# An antibody against an N-deoxyribosyltransferase, swap by swap

Let's begin with a tyrosine. It sat in a loop of our target, an N-deoxyribosyltransferase from unclassified Caudoviricetes, and the starting antibody Fv met it with both an aromatic ring and an arginine. Every structure and binding effect here was predicted by a model, so experiments might tell a different story.

The target sequence: MKKIYISQAMRGRKDSVIREERLEVIDLLKQKYDDVEILDSLIDDYPPSYIKKESLWYLAKSLEILAEADATYFIDGWSGCRGCEIEHLACEEYGIEIIHD

The starting Fv: VH: DVQLQESGPSLVKPSQTLSLTCSVTGDSIDEHFWSWIRKFPGNRLEYMGYVFSYGSNAYNPSLKSRISITRDTSKNQYYLDLNSVTTEDTATYYCANRKLEYWGQGTLVTVSA VL: DIVLTQSPATLSVTPGNSVSLSCRASQSVGNFLHWYQQKSHESPRLLIKAASQRLSGIPSRFSGSGSGTDFTLSINSVETEDFGMYFCQQDAGPLPTFGGGTKLEIK

Structure prediction before any mutation:
């Protein structure tokens, strides 16, 4: 029923820490909302050879997923992260509800 | 000027996990996709898989559930874990960028009792 | 998966002669086909990208041609430093794949 995207800073961090943090937030959101779908930010595509800015390509794919969201949960530490800042602005400008820790 | 360097054990016993580290300098690993490749005795190259971020990776189907590629952007390193190795996993292992233009020097890993 | 078949498996050649190495893809890869040289105890070295684009620093005796499924690496007037393994690689599909290689050896 409610589709929630999770915005999470990843730079300068070990993948195992990112995963544990994300799992905790998913559990929190499922407890808070009776019927919630967490939008998967997994990108299952490989950038074509002509792509020069691979992180921008990845962000573009993430924004496609964000376009389906009713709300976005911003995990603490998002401020100052390039990708999270762009996602936050998109939520503000296109009317996607912003949820904070 | 991108440089890659593999590190890890040169000998692993059968049934153990082969764990390797690729250290990257000259670029930030969170900006790109990164690869592992291996070369068997007999000169056959096998693309093993790539990683970009948590959950954004893909693996050669021949390696399925045995392989994991992860990263630690705070150290500018990414890792290969290959579970349940056999002598057939003896190879020279390379890390490389997405376009396979920059390669590490390679590290020979022997799997034997 | 896109299978790359290289032929011949071994080429014996006298230095000064010219050779051609074949790479055939199981389905079209457009021009997303690349050629590597690997000498003993060295990492693979990219020679030709996008079927025909020779990298800076690669001798002009190396050239690549083809598109779609049939590709050729040509070496005019082979020199002694050219002996070693040659691989084709594609990145048109979901994951990159390599050909089985051609060993270029002295006759």
């Amino acid at each position: 029923m409610k589709k929630i995207y999770i915005s999470q800073a990843m730079r300068g961090r070990k993948d195992s820490v990112i995963r544990e943090e994300r799992l905790e937030v998913i559990d929190l959101l499922k407890q808070k909302y009776d019927d919630v779908e967490i939008l998967d930010s997994l990108i299952d595509d490989y950038p074509p050879s002509y792509i020069k800015k691979e992180s921008l390509w990845y962000l573009a794919k993430s924004l496609e997923i964000l376009a389906e969201a009713d709300a976005t949960y911003f995990i603490d530490g998002w401020s100052g992260c390039r990708g999270c800042e762009i996602e936050h602005l998109a939520c503000e400008e296109y009317g996607i509800e912003i949820i904070h820790d | 000027d991108v440089q890659l360097q593999e590190s890890g054990p040169s000998l692993v016993k059968p049934s153990q996990t082969l764990s390797l580290t690729c250290s990257v300098t000259g670029d930030s690993i969170d900006e790109h996709f990164w690869s592992w490749i291996r070369k068997f005795p007999g000169n056959r190259l096998e693309y093993m898989g790539y990683v970009f971020s948590y959950g954004s990776n893909a693996y050669n189907p021949s390696l399925k559930s045995r392989i994991s590629i992860t990263r630690d952007t705070s150290k500018n390193q990414y890792y290969l874990d290959l579970n349940s190795v056999t002598t057939e996993d003896t190879a020279t292992y390379y890390c490389a960028n997405r376009k396979l233009e920059y390669w590490g020097q390679g590290t020979l890993v022997t799997v034997s009792a | 998966d896109i299978v790359l078949t290289q032929s011949p498996a071994t080429l014996s050649v006298t230095p000064g002669n010219s050779v051609s190495l074949s790479c055939r893809a199981s389905q079209s890869v457009g021009n997303f086909l690349h050629w590597y040289q690997q000498k003993s105890h060295e990492s693979p070295r990219l020679l030709i990208k996008a079927a025909s684009q020779r990298l800076s620093g690669i001798p002009s005796r190396f050239s690549g041609s083809g598109s779609g499924t049939d590709f050729t690496l040509s070496i005019n007037s082979v020199e002694t430093e050219d002996f070693g393994m040659y691989f084709c690689q594609q990145d048109a599909g979901p994951l990159p794949t390599f050909g089985g290689g051609t060993k270029l050896e002295i006759k």

I'll number residues sequentially along each chain, not by an antibody scheme. Antibody residues carry VH or VL, and all others belong to the target.

Our tyrosine was Tyr46, and its partners were VH Tyr50 and VH Arg98. Elsewhere, acidic residues in CDR-H1 faced Arg11 and Arg82, CDR-H2 gathered around Tyr58, and the VH framework ran along the stretch from Met10 to Asp15. A script chose the swaps, and each design was built on the running best and compared with it.

## Design 1: VH Y50W/Y54F

VH Y50W/Y54F, a double swap in CDR-H2, was predicted to boost binding. VH Tyr50 had rested against Tyr46, whereas the broader tryptophan also covered Asp44 and Asp45. The ring at VH 54, now without its hydroxyl, shifted along a helix from Arg19 and Arg22 to Ile18 and Arg19. VL gained contacts with Tyr46, Pro48 and Tyr50, while VH Lys99 lost a hydrogen bond.

Better nonpolar packing may explain the gain, though I can't credit either swap alone. Both were carried forward in the new running best.

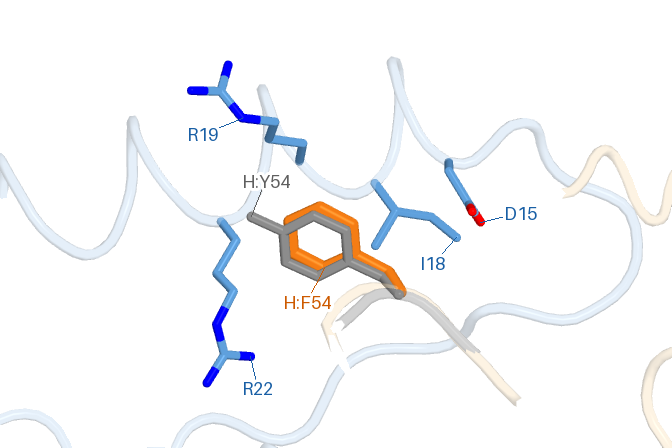
VH Y54F near Asp15, Ile18, Arg19 and Arg22, with the old side chain gray, the new one orange and target residues blue. The close-ups each come from a single predicted structure, whose polar contacts are dashed; only those that persist from model to model count as bonds in the text.

## Design 2: VH N57T

VH N57T ranked worse and was dropped. The CDR-H2 asparagine had only grazed Ile43, and the threonine could not be placed reliably. So faint a contact did not explain the loss.

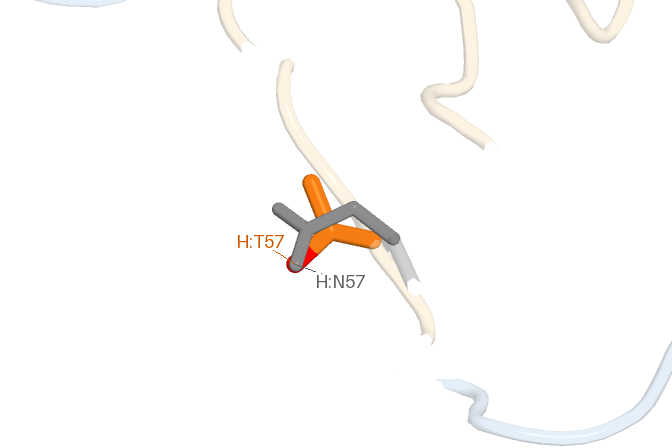
VH N57T, with no target residue close enough to be drawn.

## Design 3: VH K99L

VH K99L, in CDR-H3, was predicted to be harmless. The lysine had brushed Tyr46, Ser49 and Ile51, and leucine settled against Ser49. Trading a charge for a little packing apparently came out even, and the running best kept its lysine.

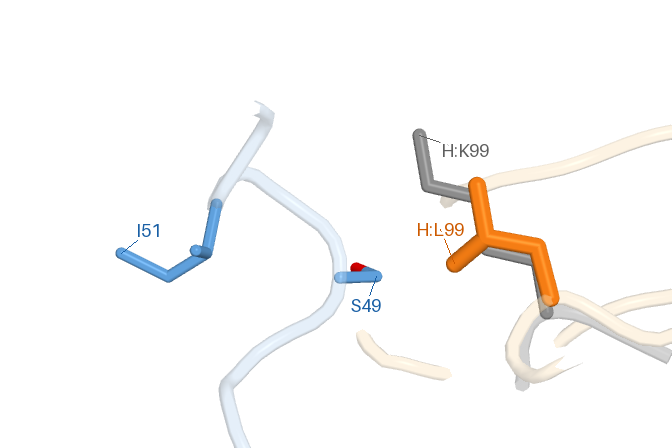
VH K99L beside Ser49 and Ile51.

## Design 4: VH S53Q/VL D91N

With VH S53Q/VL D91N, the ranking stayed about the same. In CDR-H2, glutamine preserved the serine's hydrogen bond to Tyr58 and added packing against Met10 and Tyr58. In CDR-L3, the aspartate had leaned on Tyr46, but asparagine only skimmed Ser49. VL Phe32 also let go of Pro48 and Tyr50. Gains and losses may have cancelled, and neither swap was kept.

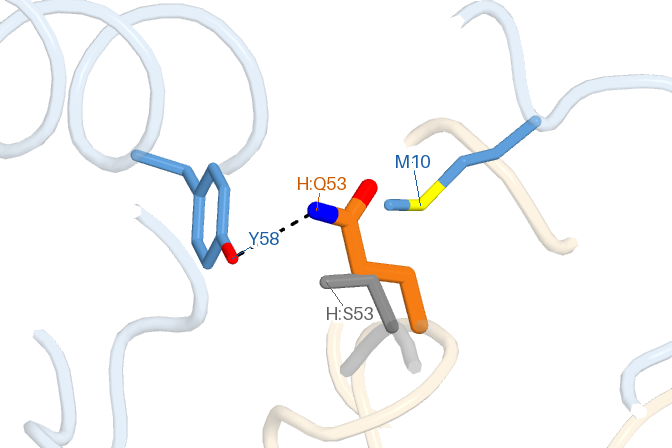
VH S53Q beside Met10 and Tyr58.

## Design 5: VL P94M

VL P94M left predicted binding essentially unchanged. This CDR-L3 proline had sat at the fringe of Asp44, Asp45 and Tyr46, and methionine made firmer contact with Asp44. A nonpolar side chain probably had little to gain beside a charged one, and the proline stayed.

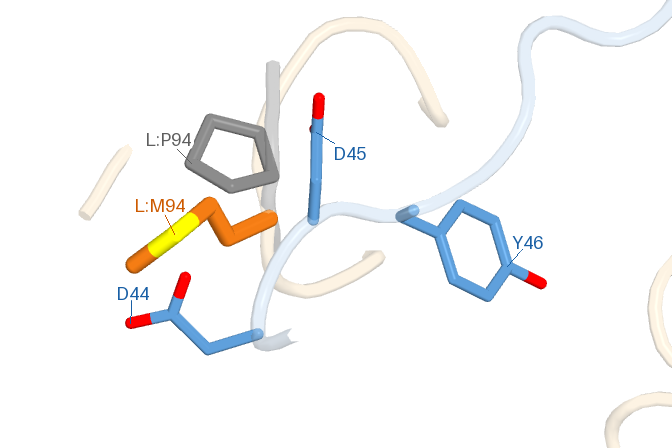
VL P94M near Asp44, Asp45 and Tyr46.

## Design 6: VH S56I/VL P94M

VH S56I/VL P94M was predicted to diminish binding, and the model was unsure where either new side chain belonged. VH Ser56, in CDR-H2, had nestled against Ile43 and Tyr58, hydrogen-bonding to Tyr58 and to the backbone of Ile43.

You've just seen that the methionine alone was neutral, so suspicion fell on the isoleucine, which brought more bulk and no hydroxyl. The pair was discarded.

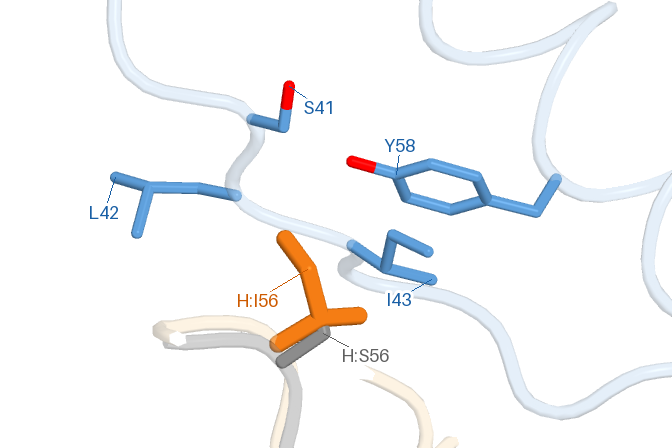
VH S56I among Ser41, Leu42, Ile43 and Tyr58.

## Design 7: VL D91T

VL D91T ranked worse and was set aside. The aspartate had lain against Tyr46, and the threonine's position was uncertain. Asparagine had been tolerated here in design 4, albeit with a second swap, so threonine's branched shape may have mattered more than the missing charge.

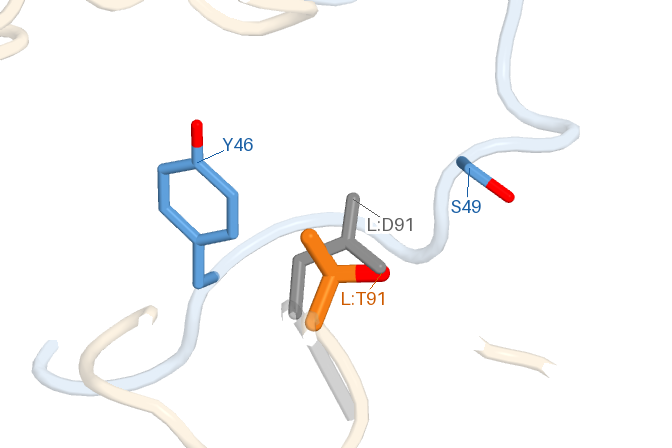
VL D91T next to Tyr46 and Ser49.

## Design 8: VH F52W

With VH F52W, in CDR-H2, the modelled interface deteriorated. Tryptophan kept the phenylalanine's contacts with Ser55 and Tyr58 and even reached Glu54. But consider the neighbours: VH Phe33 lost Tyr46, and VH Ser53 lost its hydrogen bond to Tyr58. The larger ring seemed to disturb more than it added, so phenylalanine remained.

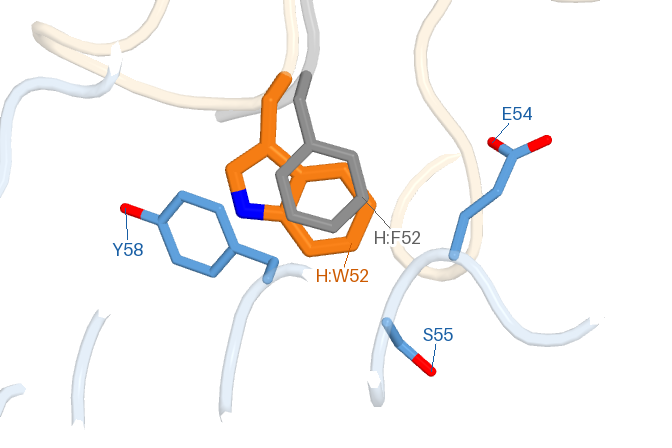
VH F52W with Glu54, Ser55 and Tyr58.

## Design 9: VH E31R

VH E31R, a charge reversal in CDR-H1, was predicted to be very harmful. The glutamate had formed salt bridges with Arg11 and Arg82 and a hydrogen bond with Ser55. No dependable placement emerged for the arginine, but it most likely turned attraction into repulsion. The swap was rejected.

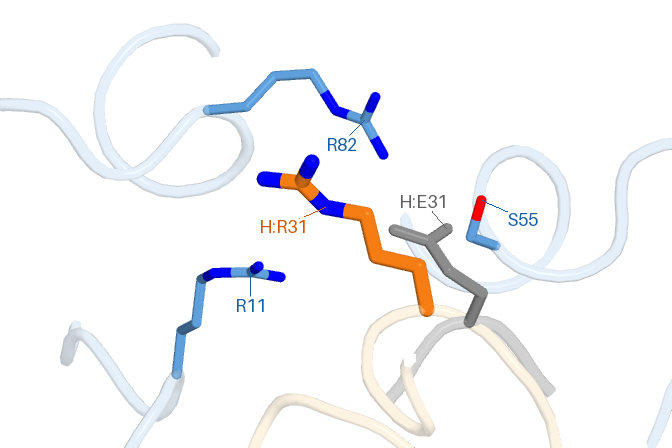
VH E31R with Arg11, Ser55 and Arg82.

## Design 10: VH F54R

VH F54R was predicted to diminish binding. The phenylalanine had rested on Ile18 and Arg19, and the model could not settle on a position for its replacement. Plausibly, a positive side chain made a poor partner for a nonpolar residue and another arginine. The running best retained the ring.

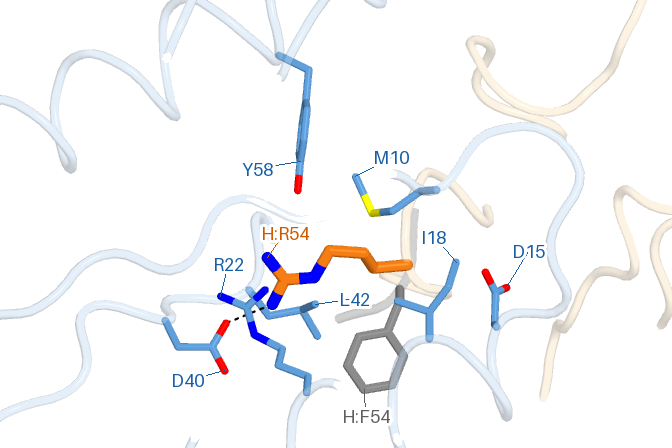
VH F54R surrounded by Met10, Asp15, Ile18, Arg22, Asp40, Leu42 and Tyr58.

## Design 11: VH F33N

VH F33N, in CDR-H1, ranked worse. The phenylalanine had spanned Tyr46 and Pro47 in the loop and Glu54 and Trp57 in the helix. Asparagine kept the backbone hydrogen bond to Glu54 but gave up that packing, touching and hydrogen-bonding to Tyr58 instead. Meanwhile, VH Ser53 and VH Ser56 lost their own bonds to Tyr58. A small amide apparently could not fill the ring's space, and it was not kept.

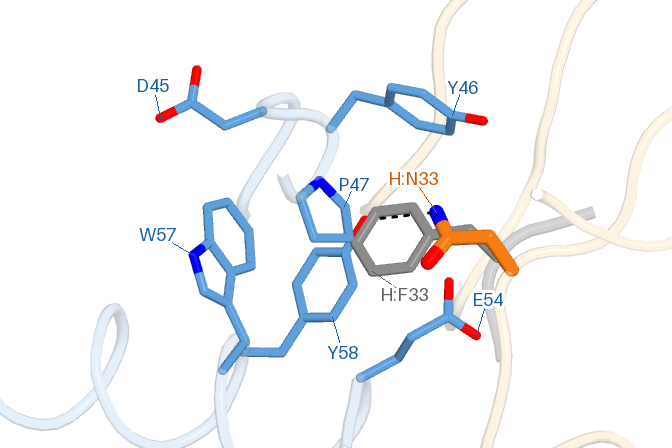
VH F33N among Asp45, Tyr46, Pro47, Glu54, Trp57 and Tyr58.

## Design 12: VH D30K

VH D30K was predicted to diminish binding sharply. This CDR-H1 aspartate had lain against Arg11 in a salt bridge, while the lysine could not be located with confidence. As in design 9, the likely problem was a positive charge facing a positive patch, and the acid stayed.

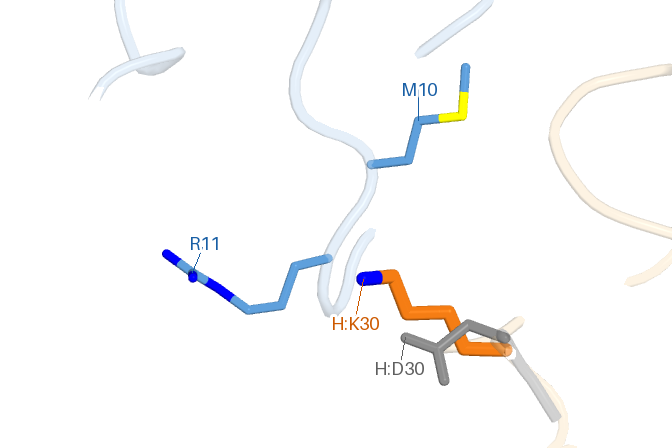
VH D30K near Met10 and Arg11.

## Design 13: VH G55L

With VH G55L, the modelled interface improved greatly. The CDR-H2 glycine had made only glancing contact with Leu42 and Ile43. Leucine reached Met10, Arg22 and Ser41, and its backbone hydrogen-bonded to that of Ile43. VH Phe54 now met Met10 too, and VH Lys99 bonded to the backbones of Ser49 and Ile51.

There were costs: VH Ser53 and VH Ser56 lost their hydrogen bonds to Tyr58, and VH His32 its packing against Glu54. Filling an empty space beside Met10 probably outweighed these, and this design became the running best.

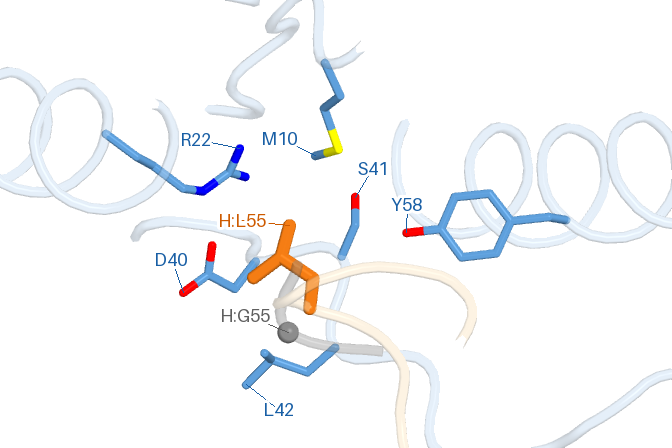
VH G55L among Met10, Arg22, Asp40, Ser41, Leu42 and Tyr58.

## Design 14: VH W50H/S53R

VH W50H/S53R ranked far worse and was discarded. Histidine held on to Tyr46 but lost the tryptophan's reach over Asp44 and Asp45. Arginine pressed against Met10 and Tyr58, which the serine by now only brushed. Although some contacts appeared elsewhere, VH Glu31 lost its salt bridge to Arg11, and VH Ser56 its hydrogen bond to Ile43. The smaller ring, the added positive charge or both could have been responsible.

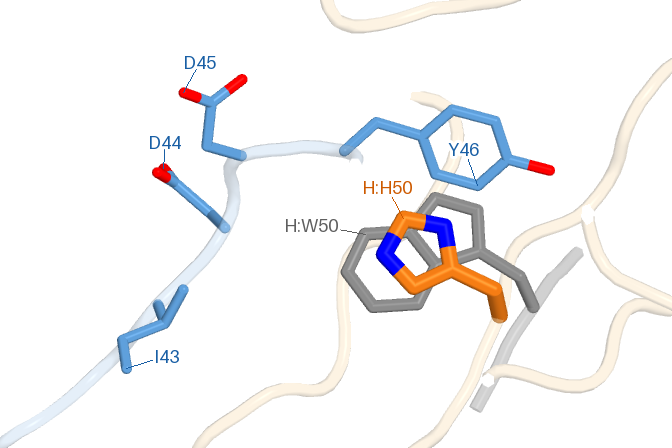
VH W50H alongside Ile43, Asp44, Asp45 and Tyr46.

## Design 15: VH S53Y/VL G93Y

VH S53Y/VL G93Y was predicted to be strongly harmful. Unlike the loosely engaged serine, VH Tyr53 lay against Met10 and Tyr58 and hydrogen-bonded to Ser41 and Tyr58. In CDR-L3, however, VL Gly93 had made a backbone hydrogen bond to Tyr46, and its replacement found no lasting contact. Among other shifts, VH Phe33 lost Tyr46 and VH Phe54 lost Met10. Either bulky ring might have crowded its neighbours, and neither went forward.

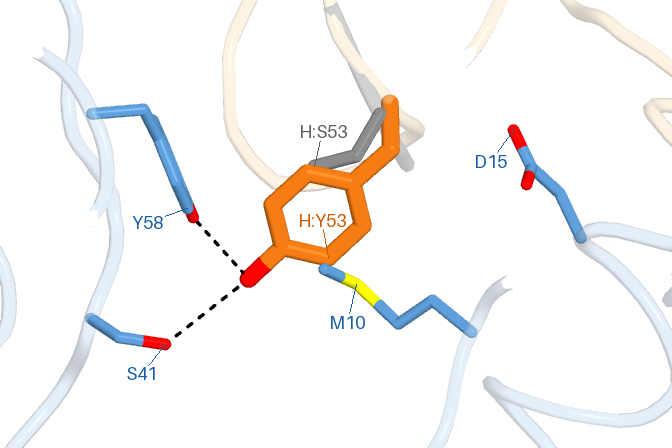
VH S53Y with Met10, Asp15, Ser41 and Tyr58.

## Design 16: VL P94F

VL P94F ranked about level with the running best. Where proline had lightly touched Tyr46, phenylalanine rested on Asp44, much as methionine had. VH Asn57 and VH Arg71 gained backbone hydrogen bonds, but VH Lys99 lost its bonds and VH Phe33 lost Tyr46. Reaching Asp44 from here again seemed to bring no net benefit, and the swap was left behind.

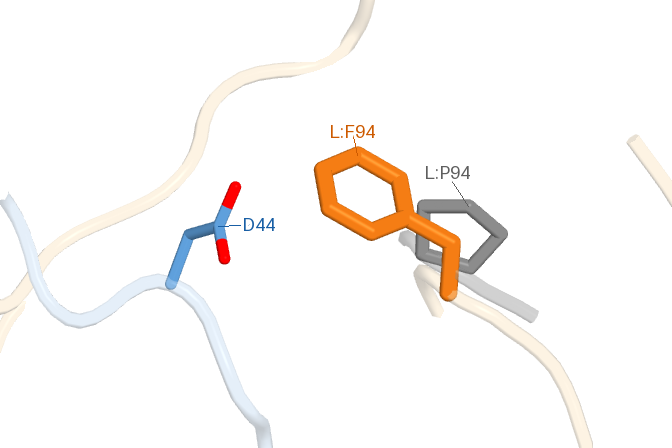
VL P94F beside Asp44.

## Design 17: VH S53N

VH S53N was predicted to be helpful. The serine had been only loosely in touch with Met10, Asp15 and Tyr58. Asparagine fitted against Met10 and restored the hydrogen bond to Tyr58 that this position had lost in design 13.

A compact amide seemed to reach both partners without disturbing anything else. Glutamine, arginine and tyrosine had reached them too, but each came with another swap, so their own effects remained unknown. The asparagine joined the running best.

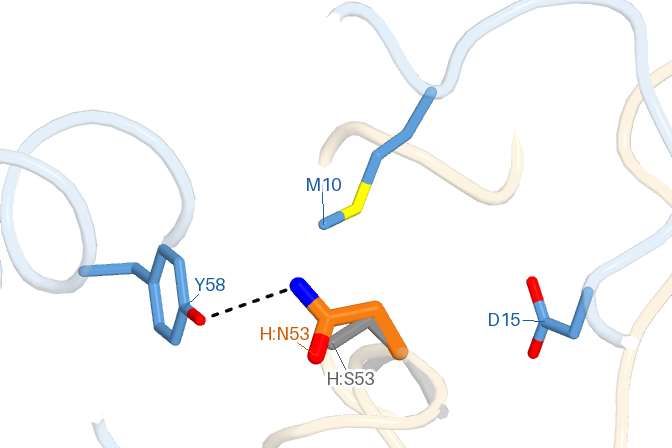
VH S53N near Met10, Asp15 and Tyr58.

## What this target wanted

The overall best was design 17, which carried VH Y50W/S53N/Y54F/G55L, all in CDR-H2. It ranked far better than the starting Fv, and its interface was predicted with confidence.

Its sequence: VH: DVQLQESGPSLVKPSQTLSLTCSVTGDSIDEHFWSWIRKFPGNRLEYMGWVFNFLSNAYNPSLKSRISITRDTSKNQYYLDLNSVTTEDTATYYCANRKLEYWGQGTLVTVSA VL: DIVLTQSPATLSVTPGNSVSLSCRASQSVGNFLHWYQQKSHESPRLLIKAASQRLSGIPSRFSGSGSGTDFTLSINSVETEDFGMYFCQQDAGPLPTFGGGTKLEIK

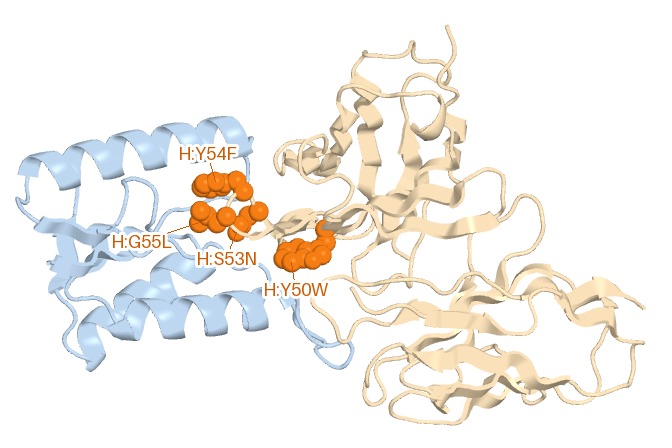
The whole final complex, with the target pale blue, the antibody pale orange and side chains that differ from the start as orange spheres.

So what should you take away? The predictions favored acidic side chains at VH 30 and VH 31, facing the positive patch of Arg11 and Arg82. Around our opening tyrosine, Tyr46, they favored phenylalanine at VH 33 and aspartate at VL 91, along with tryptophan at VH 50 and glycine at VL 93, though those last positions were never varied alone. CDR-H3 held the same loop, and the VH framework held Gly12 to Asp15.

In CDR-H2, the predictions favored nonpolar side chains beside Met10 and the nearby helix, above all leucine at VH 55, with phenylalanine at VH 54. Around Tyr58, they favored phenylalanine at VH 52 and compact polar residues: asparagine at VH 53 and, probably, serine at VH 56. The swaps tried at VL 94 and VH 99 offered no gain.

They argued against positive charge at VH 30, 31 or 54, a small polar residue at VH 33, a larger ring at VH 52, and threonine at VH 57 or VL 91. Added bulk was favored where it appeared to fill vacant space, and a new contact alone was no promise of better predicted binding.